# Side-chain replacements in a minibinder against an Hsp90 ATPase activator homologue

A loop tyrosine stands out on the target, the Activator of Hsp90 ATPase homologue 1/2-like C-terminal domain-containing protein from Nocardioidaceae. The first helix of a 63-residue minibinder gathers around this ring, while its third helix and tail lie along a largely nonpolar surface. All structures and binding outcomes here come from computation, not measurement.

Target: MKNTTDTLTIETPGTHAITVSREFDAPVDKVYRAMTDPELIARWMGPRYLTNTEMTHEPRHGGTWSLVQRDPDGNEYAFRGVVHGEPTPELSMRTFEWMGMPGHVSFETLRLVDLGDGRSRADSVTVFTSTEDRDGMASSGMDVGVREGYERLDEILATL

Starting binder: SSREKLKKYVESLKEHGYEDEAEFLINAAKRVFGYDEDELDKVSEEEYDYIMYLYLKANNLFF

Each variant is built on and compared with the baseline, the best design so far. Replaced residues belong to the binder, and their contact partners to the target.

## p.Tyr50Ile and p.Tyr53Phe

In helix 3, Tyr50 touches target Met101 and hydrogen-bonds to Asp133 and the Glu132 backbone, while Tyr53 meets Trp98, Met101, His104 and Met137. The variant underperforms badly in silico. Ile50 loses both hydrogen bonds, and Phe53 loses His104 and Met137. Either tyrosine's hydroxyl may matter.

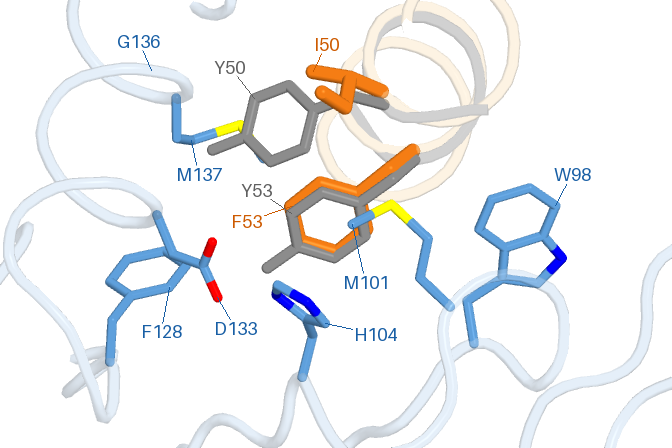
p.Tyr53Phe and p.Tyr50Ile near target Trp98, Met101 and Asp133, with old side chains gray, new ones orange and target residues blue. Here and below, any dashes link polar atoms that lie close in one sampled model; the text follows the consensus of the predictions, so the two can differ.

## p.Ser12Asp, p.Phe24Tyr, p.Leu61Met and p.Phe63Asp

Ser12 hydrogen-bonds to target Tyr49, and Phe24 covers Ser140 and Gly141. In the tail, Leu61 touches Thr126 and Met142, and Phe63 touches Arg94. In silico, the set underperforms heavily. No reliable binding arrangement emerges, possibly because the new carboxylates are costly to bury.

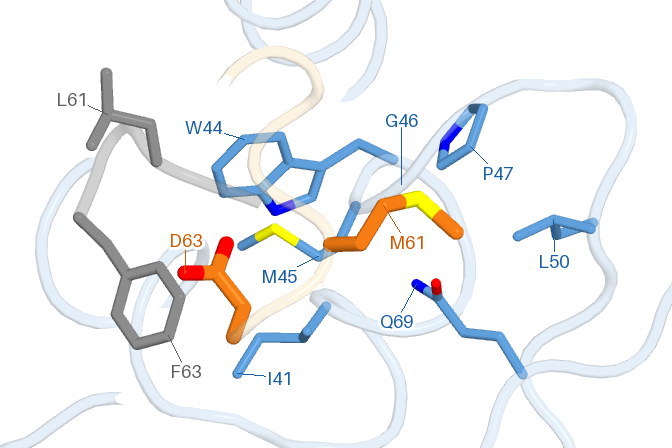
p.Phe63Asp and p.Leu61Met overlaid on the baseline pose near target Trp44 and Met45.

## p.Leu13Val

Leu13, in helix 1, rests against target Tyr49. This variant outperforms the baseline in silico and replaces it. Val13 keeps the contact, and binder Ser12 now also lies against the ring, suggesting that a shorter side chain lets the helix settle closer.

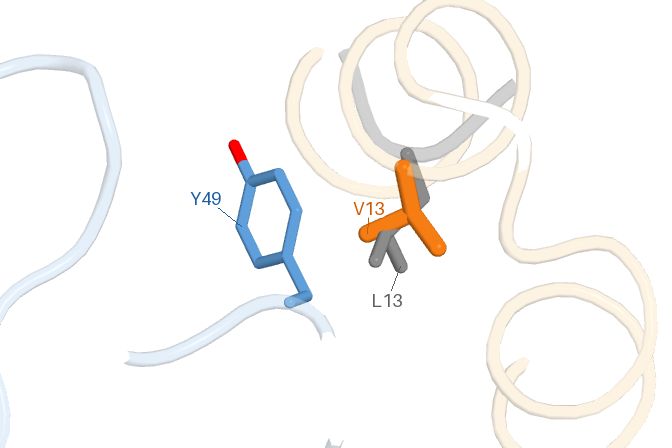
p.Leu13Val beside target Tyr49.

## p.Asn60Leu

Asn60, ending helix 3, touches target Met45 and Phe96 and hydrogen-bonds to Gln69. The variant performs about equally in silico, so Asn60 stays. Leucine adds Leu67 and Phe79, nonpolar contacts that may just offset the lost hydrogen bond.

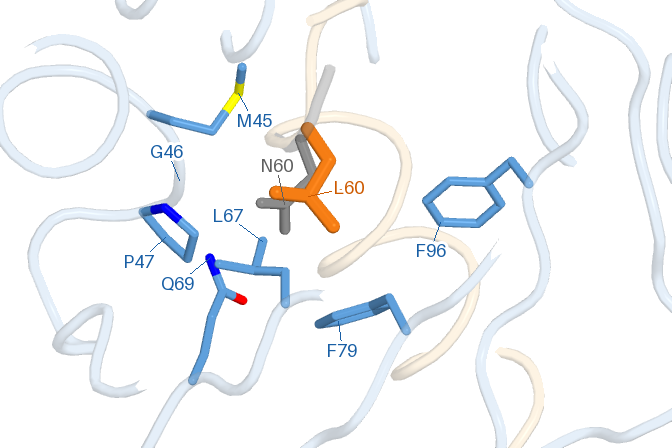
p.Asn60Leu among target Met45, Leu67, Gln69, Phe79 and Phe96.

## p.Val13Ala, p.Glu21Asn, p.Phe24Tyr and p.Phe62Asp

Val13 touches target Tyr49, and Glu21, in helix 2, hydrogen-bonds to the Arg48 and Tyr49 backbone. In this baseline, Phe24 meets Gly141 and Met142, and Phe62 meets Arg94. The combination substantially underperforms in silico. Its placement is uncertain, perhaps because asparagine is too short to retain the backbone bonds.

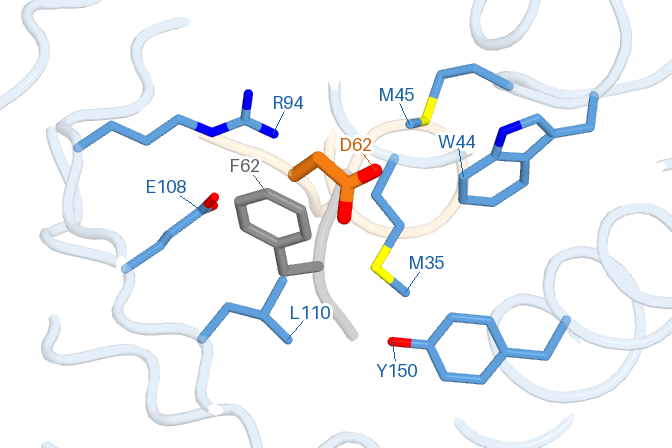
p.Phe62Asp overlaid on the baseline pose near target Trp44, Arg94 and Glu108.

## p.Tyr18Trp, p.Glu21Leu, p.Val32Gln and p.Tyr53Leu

Loop residue Tyr18 and Glu21 hold target Arg48 and Tyr49, Val32 grazes Gly136 and Ser139, and Tyr53 lies against Trp98 and its neighbors. The variant underperforms by a wide margin in silico, with no dependable pose. Leucine can supply neither Glu21's side-chain hydrogen bonds nor Tyr53's ring, and either loss could contribute.

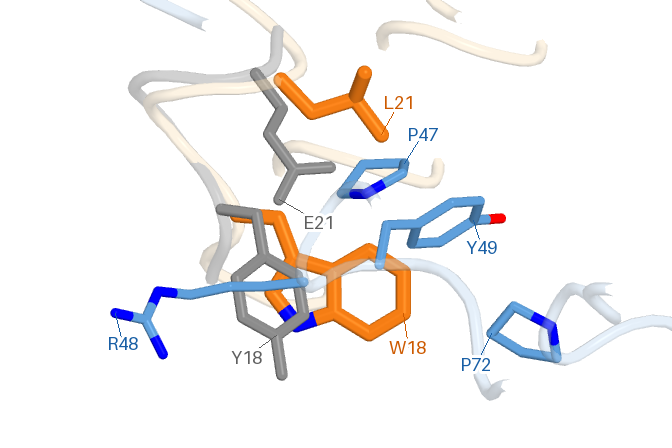
p.Tyr18Trp and p.Glu21Leu overlaid on the baseline pose near target Arg48 and Tyr49.

## p.Tyr9Phe, p.Tyr18Pro, p.Arg31Lys and p.Leu61Trp

Tyr9 and Tyr18 flank target Tyr49, Arg31 touches Ser139, and Leu61 only brushes Met45, Arg94 and Glu108. Together the replacements underperform sharply in silico. No trustworthy complex results. Proline may distort the binder's loop, although its effect is not isolated.

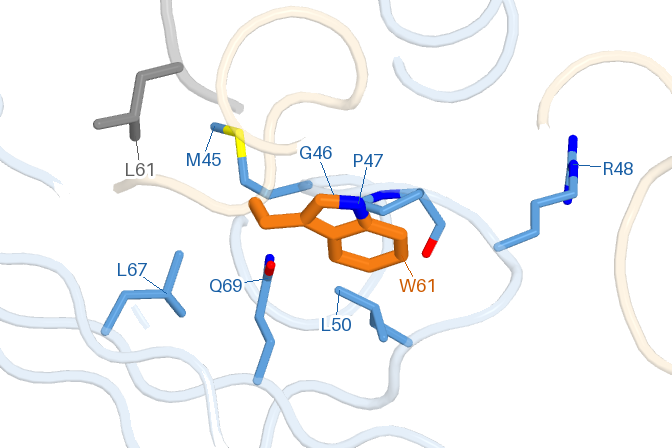
p.Leu61Trp overlaid on the baseline pose near target Met45, Leu67 and Gln69.

## p.Val13Asp and p.Met52Trp

Val13 contacts target Tyr49, and Met52 lies against Tyr77 and Trp98. In silico, this pair greatly underperforms, and docking is unresolved. Charge beside Tyr49 or crowding by the new indole could be responsible.

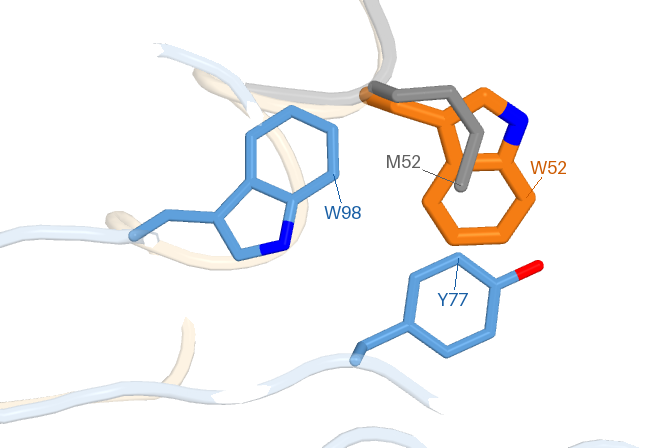
p.Met52Trp overlaid on the baseline pose beside target Tyr77 and Trp98.

## p.Ser12Val, p.Asp49Trp, p.Leu54Tyr and p.Tyr55Met

Ser12 hydrogen-bonds to target Tyr49. Along helix 3, Asp49 skims Trp98 and Met101, Leu54 meets Gly136, Met137 and Ser140, and Tyr55 covers Pro47. The variant severely underperforms in silico and lacks a credible pose. Valine removes a hydrogen-bonding hydroxyl, and Tyr54 may be too large against the target helix.

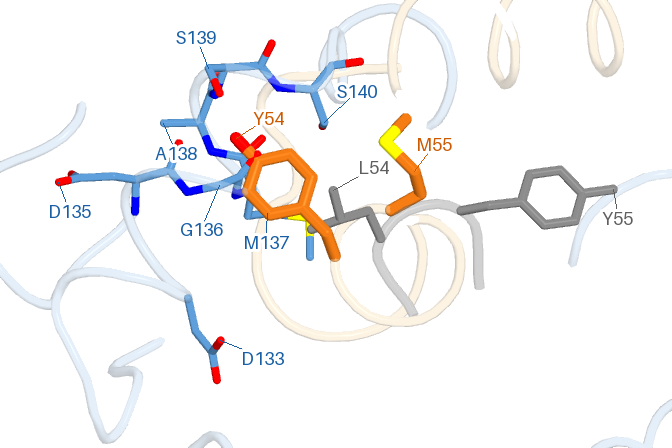
p.Leu54Tyr and p.Tyr55Met overlaid on the baseline pose near target Gly136, Met137 and Ser140.

## p.Asn59Phe and p.Phe63Met

Asn59 touches target Gly46 and Pro47 and shares a backbone hydrogen bond with Gly46. Terminal Phe63 only grazes Ser124 and Tyr150. The pair outperforms the baseline in silico and is carried forward. Phe59 keeps the bond and reaches Val144, Gly145 and Glu148, while Met63 contacts Arg94 and bonds to it through the backbone. Binder Ala58 gains a backbone bond to Val146. The extra coverage and anchoring plausibly explain the gain.

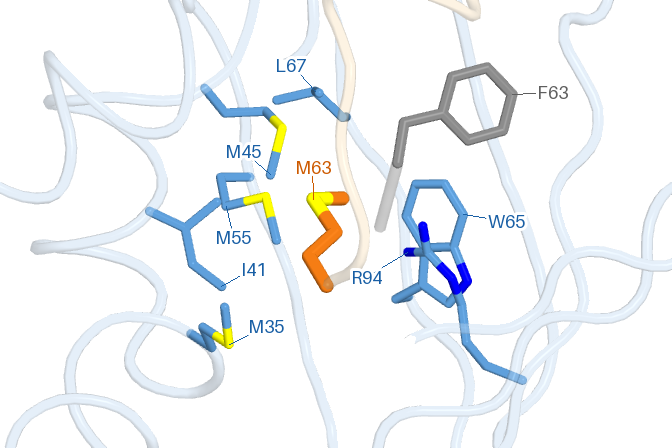
p.Phe63Met near target Met45, Trp65 and Arg94, with the old binder overlaid on the new pose.

## p.Tyr9Leu, p.Leu54Ile, p.Phe59Met and p.Phe62Glu

Tyr9 touches target Tyr49, Leu54 lies against Met137, Phe59 spans Pro47 to Glu148, and Phe62 meets Arg94, Glu108 and Leu110. The variant falls far behind, underperforming in silico. The binder shifts, and none of the new residues holds a stable contact. Repulsion between Glu62 and target Glu108 is one possible cause.

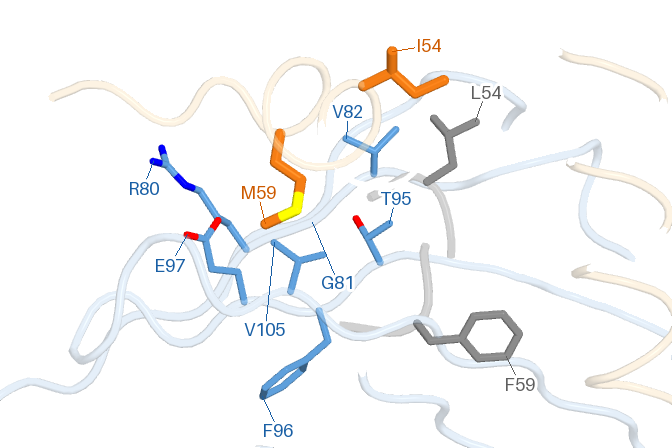
p.Phe59Met and p.Leu54Ile near target Arg80, Phe96 and Glu97, with the old binder overlaid on the new pose.

## p.Asp20Ser, p.Asp49Asn, p.Leu61Trp and p.Phe62Ala

Asp20 sits near the like-charged target Glu148, and Asp49 skims Trp98 and Met101. Leu61 touches Trp44 and Val146, and Phe62 touches Arg94, Glu108 and Leu110. Outperforming in silico, this variant becomes the baseline.

Ser20 trades repulsion for a hydrogen bond to Glu148, and Asn49 contacts Met101. Trp61 fills a pocket of target Ile18, Val20, Thr126, Phe128, Met137, Met142 and Val146, and hydrogen-bonds to Ser124. Ala62 meets Trp44 and Tyr150 and forms a backbone bond to Arg94. Trp61 also appeared in an unfavorable variant, so its value may depend on context, such as a smaller neighbor.

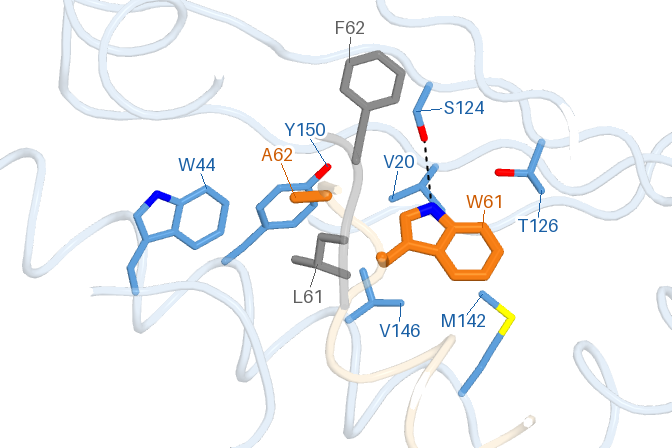
p.Leu61Trp and p.Phe62Ala among target Val20, Trp44, Ser124, Met142 and Tyr150.

## p.Tyr53Ile

Tyr53 nestles among target Trp98, Met101, His104 and Met137. This replacement alone underperforms drastically in silico, leaving no convincing pose. Together with the phenylalanine and leucine variants, it suggests that the site favors tyrosine's full length, ring and hydroxyl included.

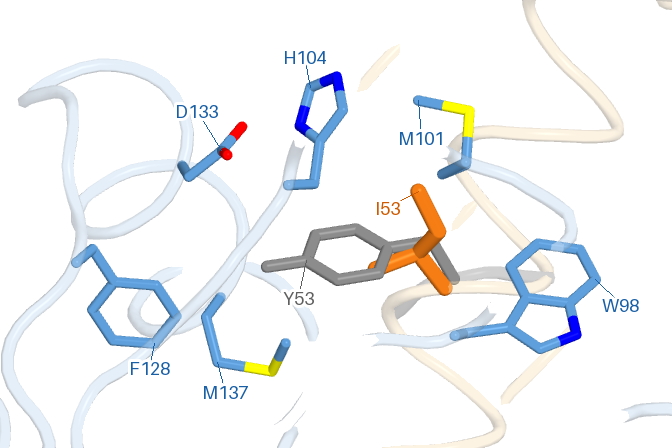
p.Tyr53Ile overlaid on the baseline pose near target Trp98, Met101, His104 and Met137.

## p.Ser12Lys and p.Tyr48Met

Ser12 touches and hydrogen-bonds to target Tyr49, whereas Tyr48 just reaches Tyr77. The pair underperforms considerably in silico. Neither new residue keeps a consistent contact, and binder Tyr50, Phe59 and Asn60 each lose a partner. Lysine may fit poorly where serine sits close to the ring.

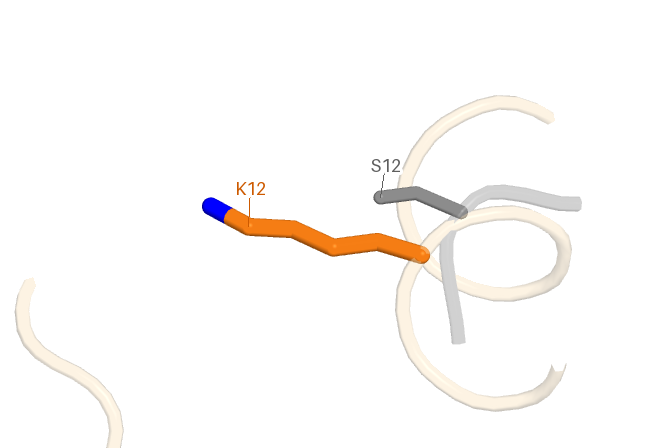
p.Ser12Lys, with the old binder overlaid on the new pose and no target residue near enough to draw.

## p.Val32Thr and p.Leu56Phe

Val32 grazes target Gly136 and Ser139, and Leu56 lies among Tyr77, Phe79 and Trp98. In silico the result is essentially a tie, and the baseline stands. Thr32 has no lasting contact. Phe56 adds Leu50, but binder Met52 loses Tyr77, so the changes may cancel.

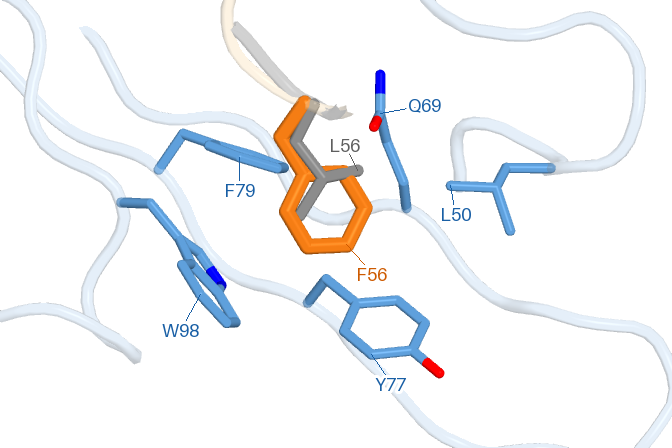
p.Leu56Phe among target Leu50, Tyr77, Phe79 and Trp98.

## p.Arg31Tyr, p.Leu56Phe, p.Lys57Tyr and p.Ala58Gly

Arg31 hydrogen-bonds to the target Ser140 backbone, and Leu56 occupies the aromatic patch. Lys57 touches Phe96 and Met137 and forms a salt bridge with Glu108, while Ala58 touches Met142. The variant underperforms steeply in silico. Tyr57 hydrogen-bonds to Ser106 and Glu108 but lacks the charge, Tyr31 loses the Ser140 bond, and Gly58 loses Met142. Since Phe56 was tolerated before, these losses, or glycine's weakening of the helix, are likelier causes.

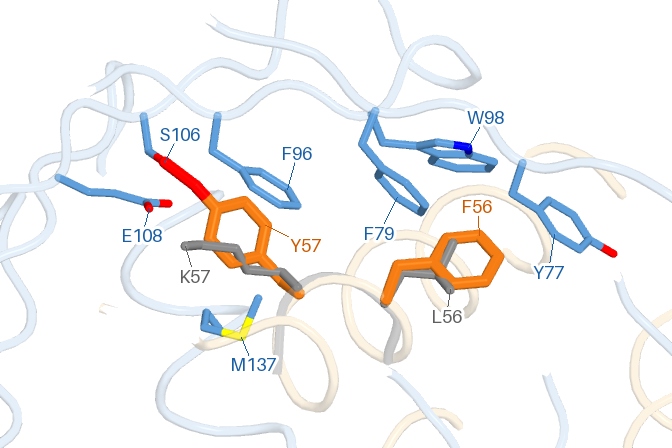
p.Lys57Tyr and p.Leu56Phe near target Phe79, Phe96, Ser106 and Glu108.

## p.Tyr48Val and p.Phe59Glu

Tyr48 lightly touches target Tyr77, and Phe59 contacts Pro47, Val144, Gly145 and Glu148. The variant underperforms strongly in silico, with no well-defined complex. A carboxylate near Glu148, replacing a well-seated ring, is a plausible liability.

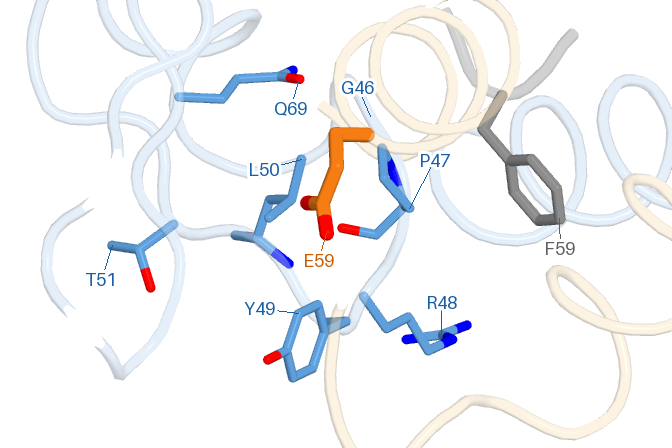
p.Phe59Glu overlaid on the baseline pose near target Gly46, Pro47 and Arg48.

## Final design and target preferences

The best design carries p.Leu13Val, p.Asp20Ser, p.Asp49Asn, p.Asn59Phe, p.Leu61Trp, p.Phe62Ala and p.Phe63Met. It far outperforms the starting binder in silico, with a confidently predicted interface.

Final binder: SSREKLKKYVESVKEHGYESEAEFLINAAKRVFGYDEDELDKVSEEEYNYIMYLYLKAFNWAM

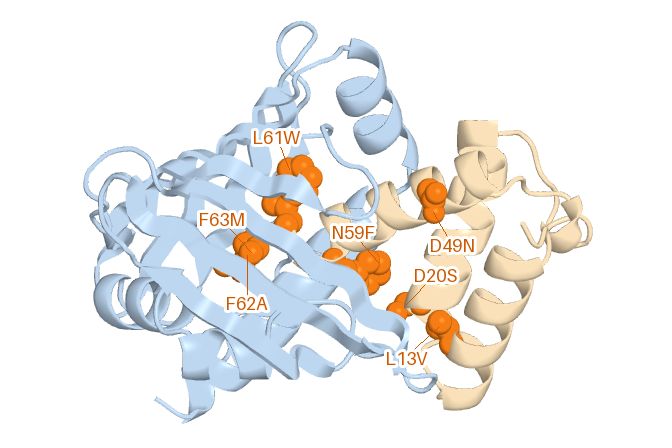
The final complex, with the target pale blue, the binder pale orange and side chains that differ from the start as orange spheres.

Around target Tyr49, the predictions favor a small hydrogen-bonding Ser12, a compact nonpolar Val13, and Glu21 to hold the loop backbone. Along helix 3, they favor Tyr50 bonded to target Asp133, Tyr53 beside Trp98, leucine or phenylalanine at 56, and positive Lys57 opposite Glu108. Near target Glu148, they favor neutral Ser20 and aromatic Phe59. The preferred tail combines a pocket-filling Trp61, a small Ala62 and a flexible, nonpolar Met63.

The predictions argue against replacing Tyr53, putting charge at binder positions 12 and 13, or placing acids at 59, 62 and 63. Most of these preferences come from combined replacements; only the gain from Val13, the tolerance of Leu60 and the cost of Ile53 are isolated.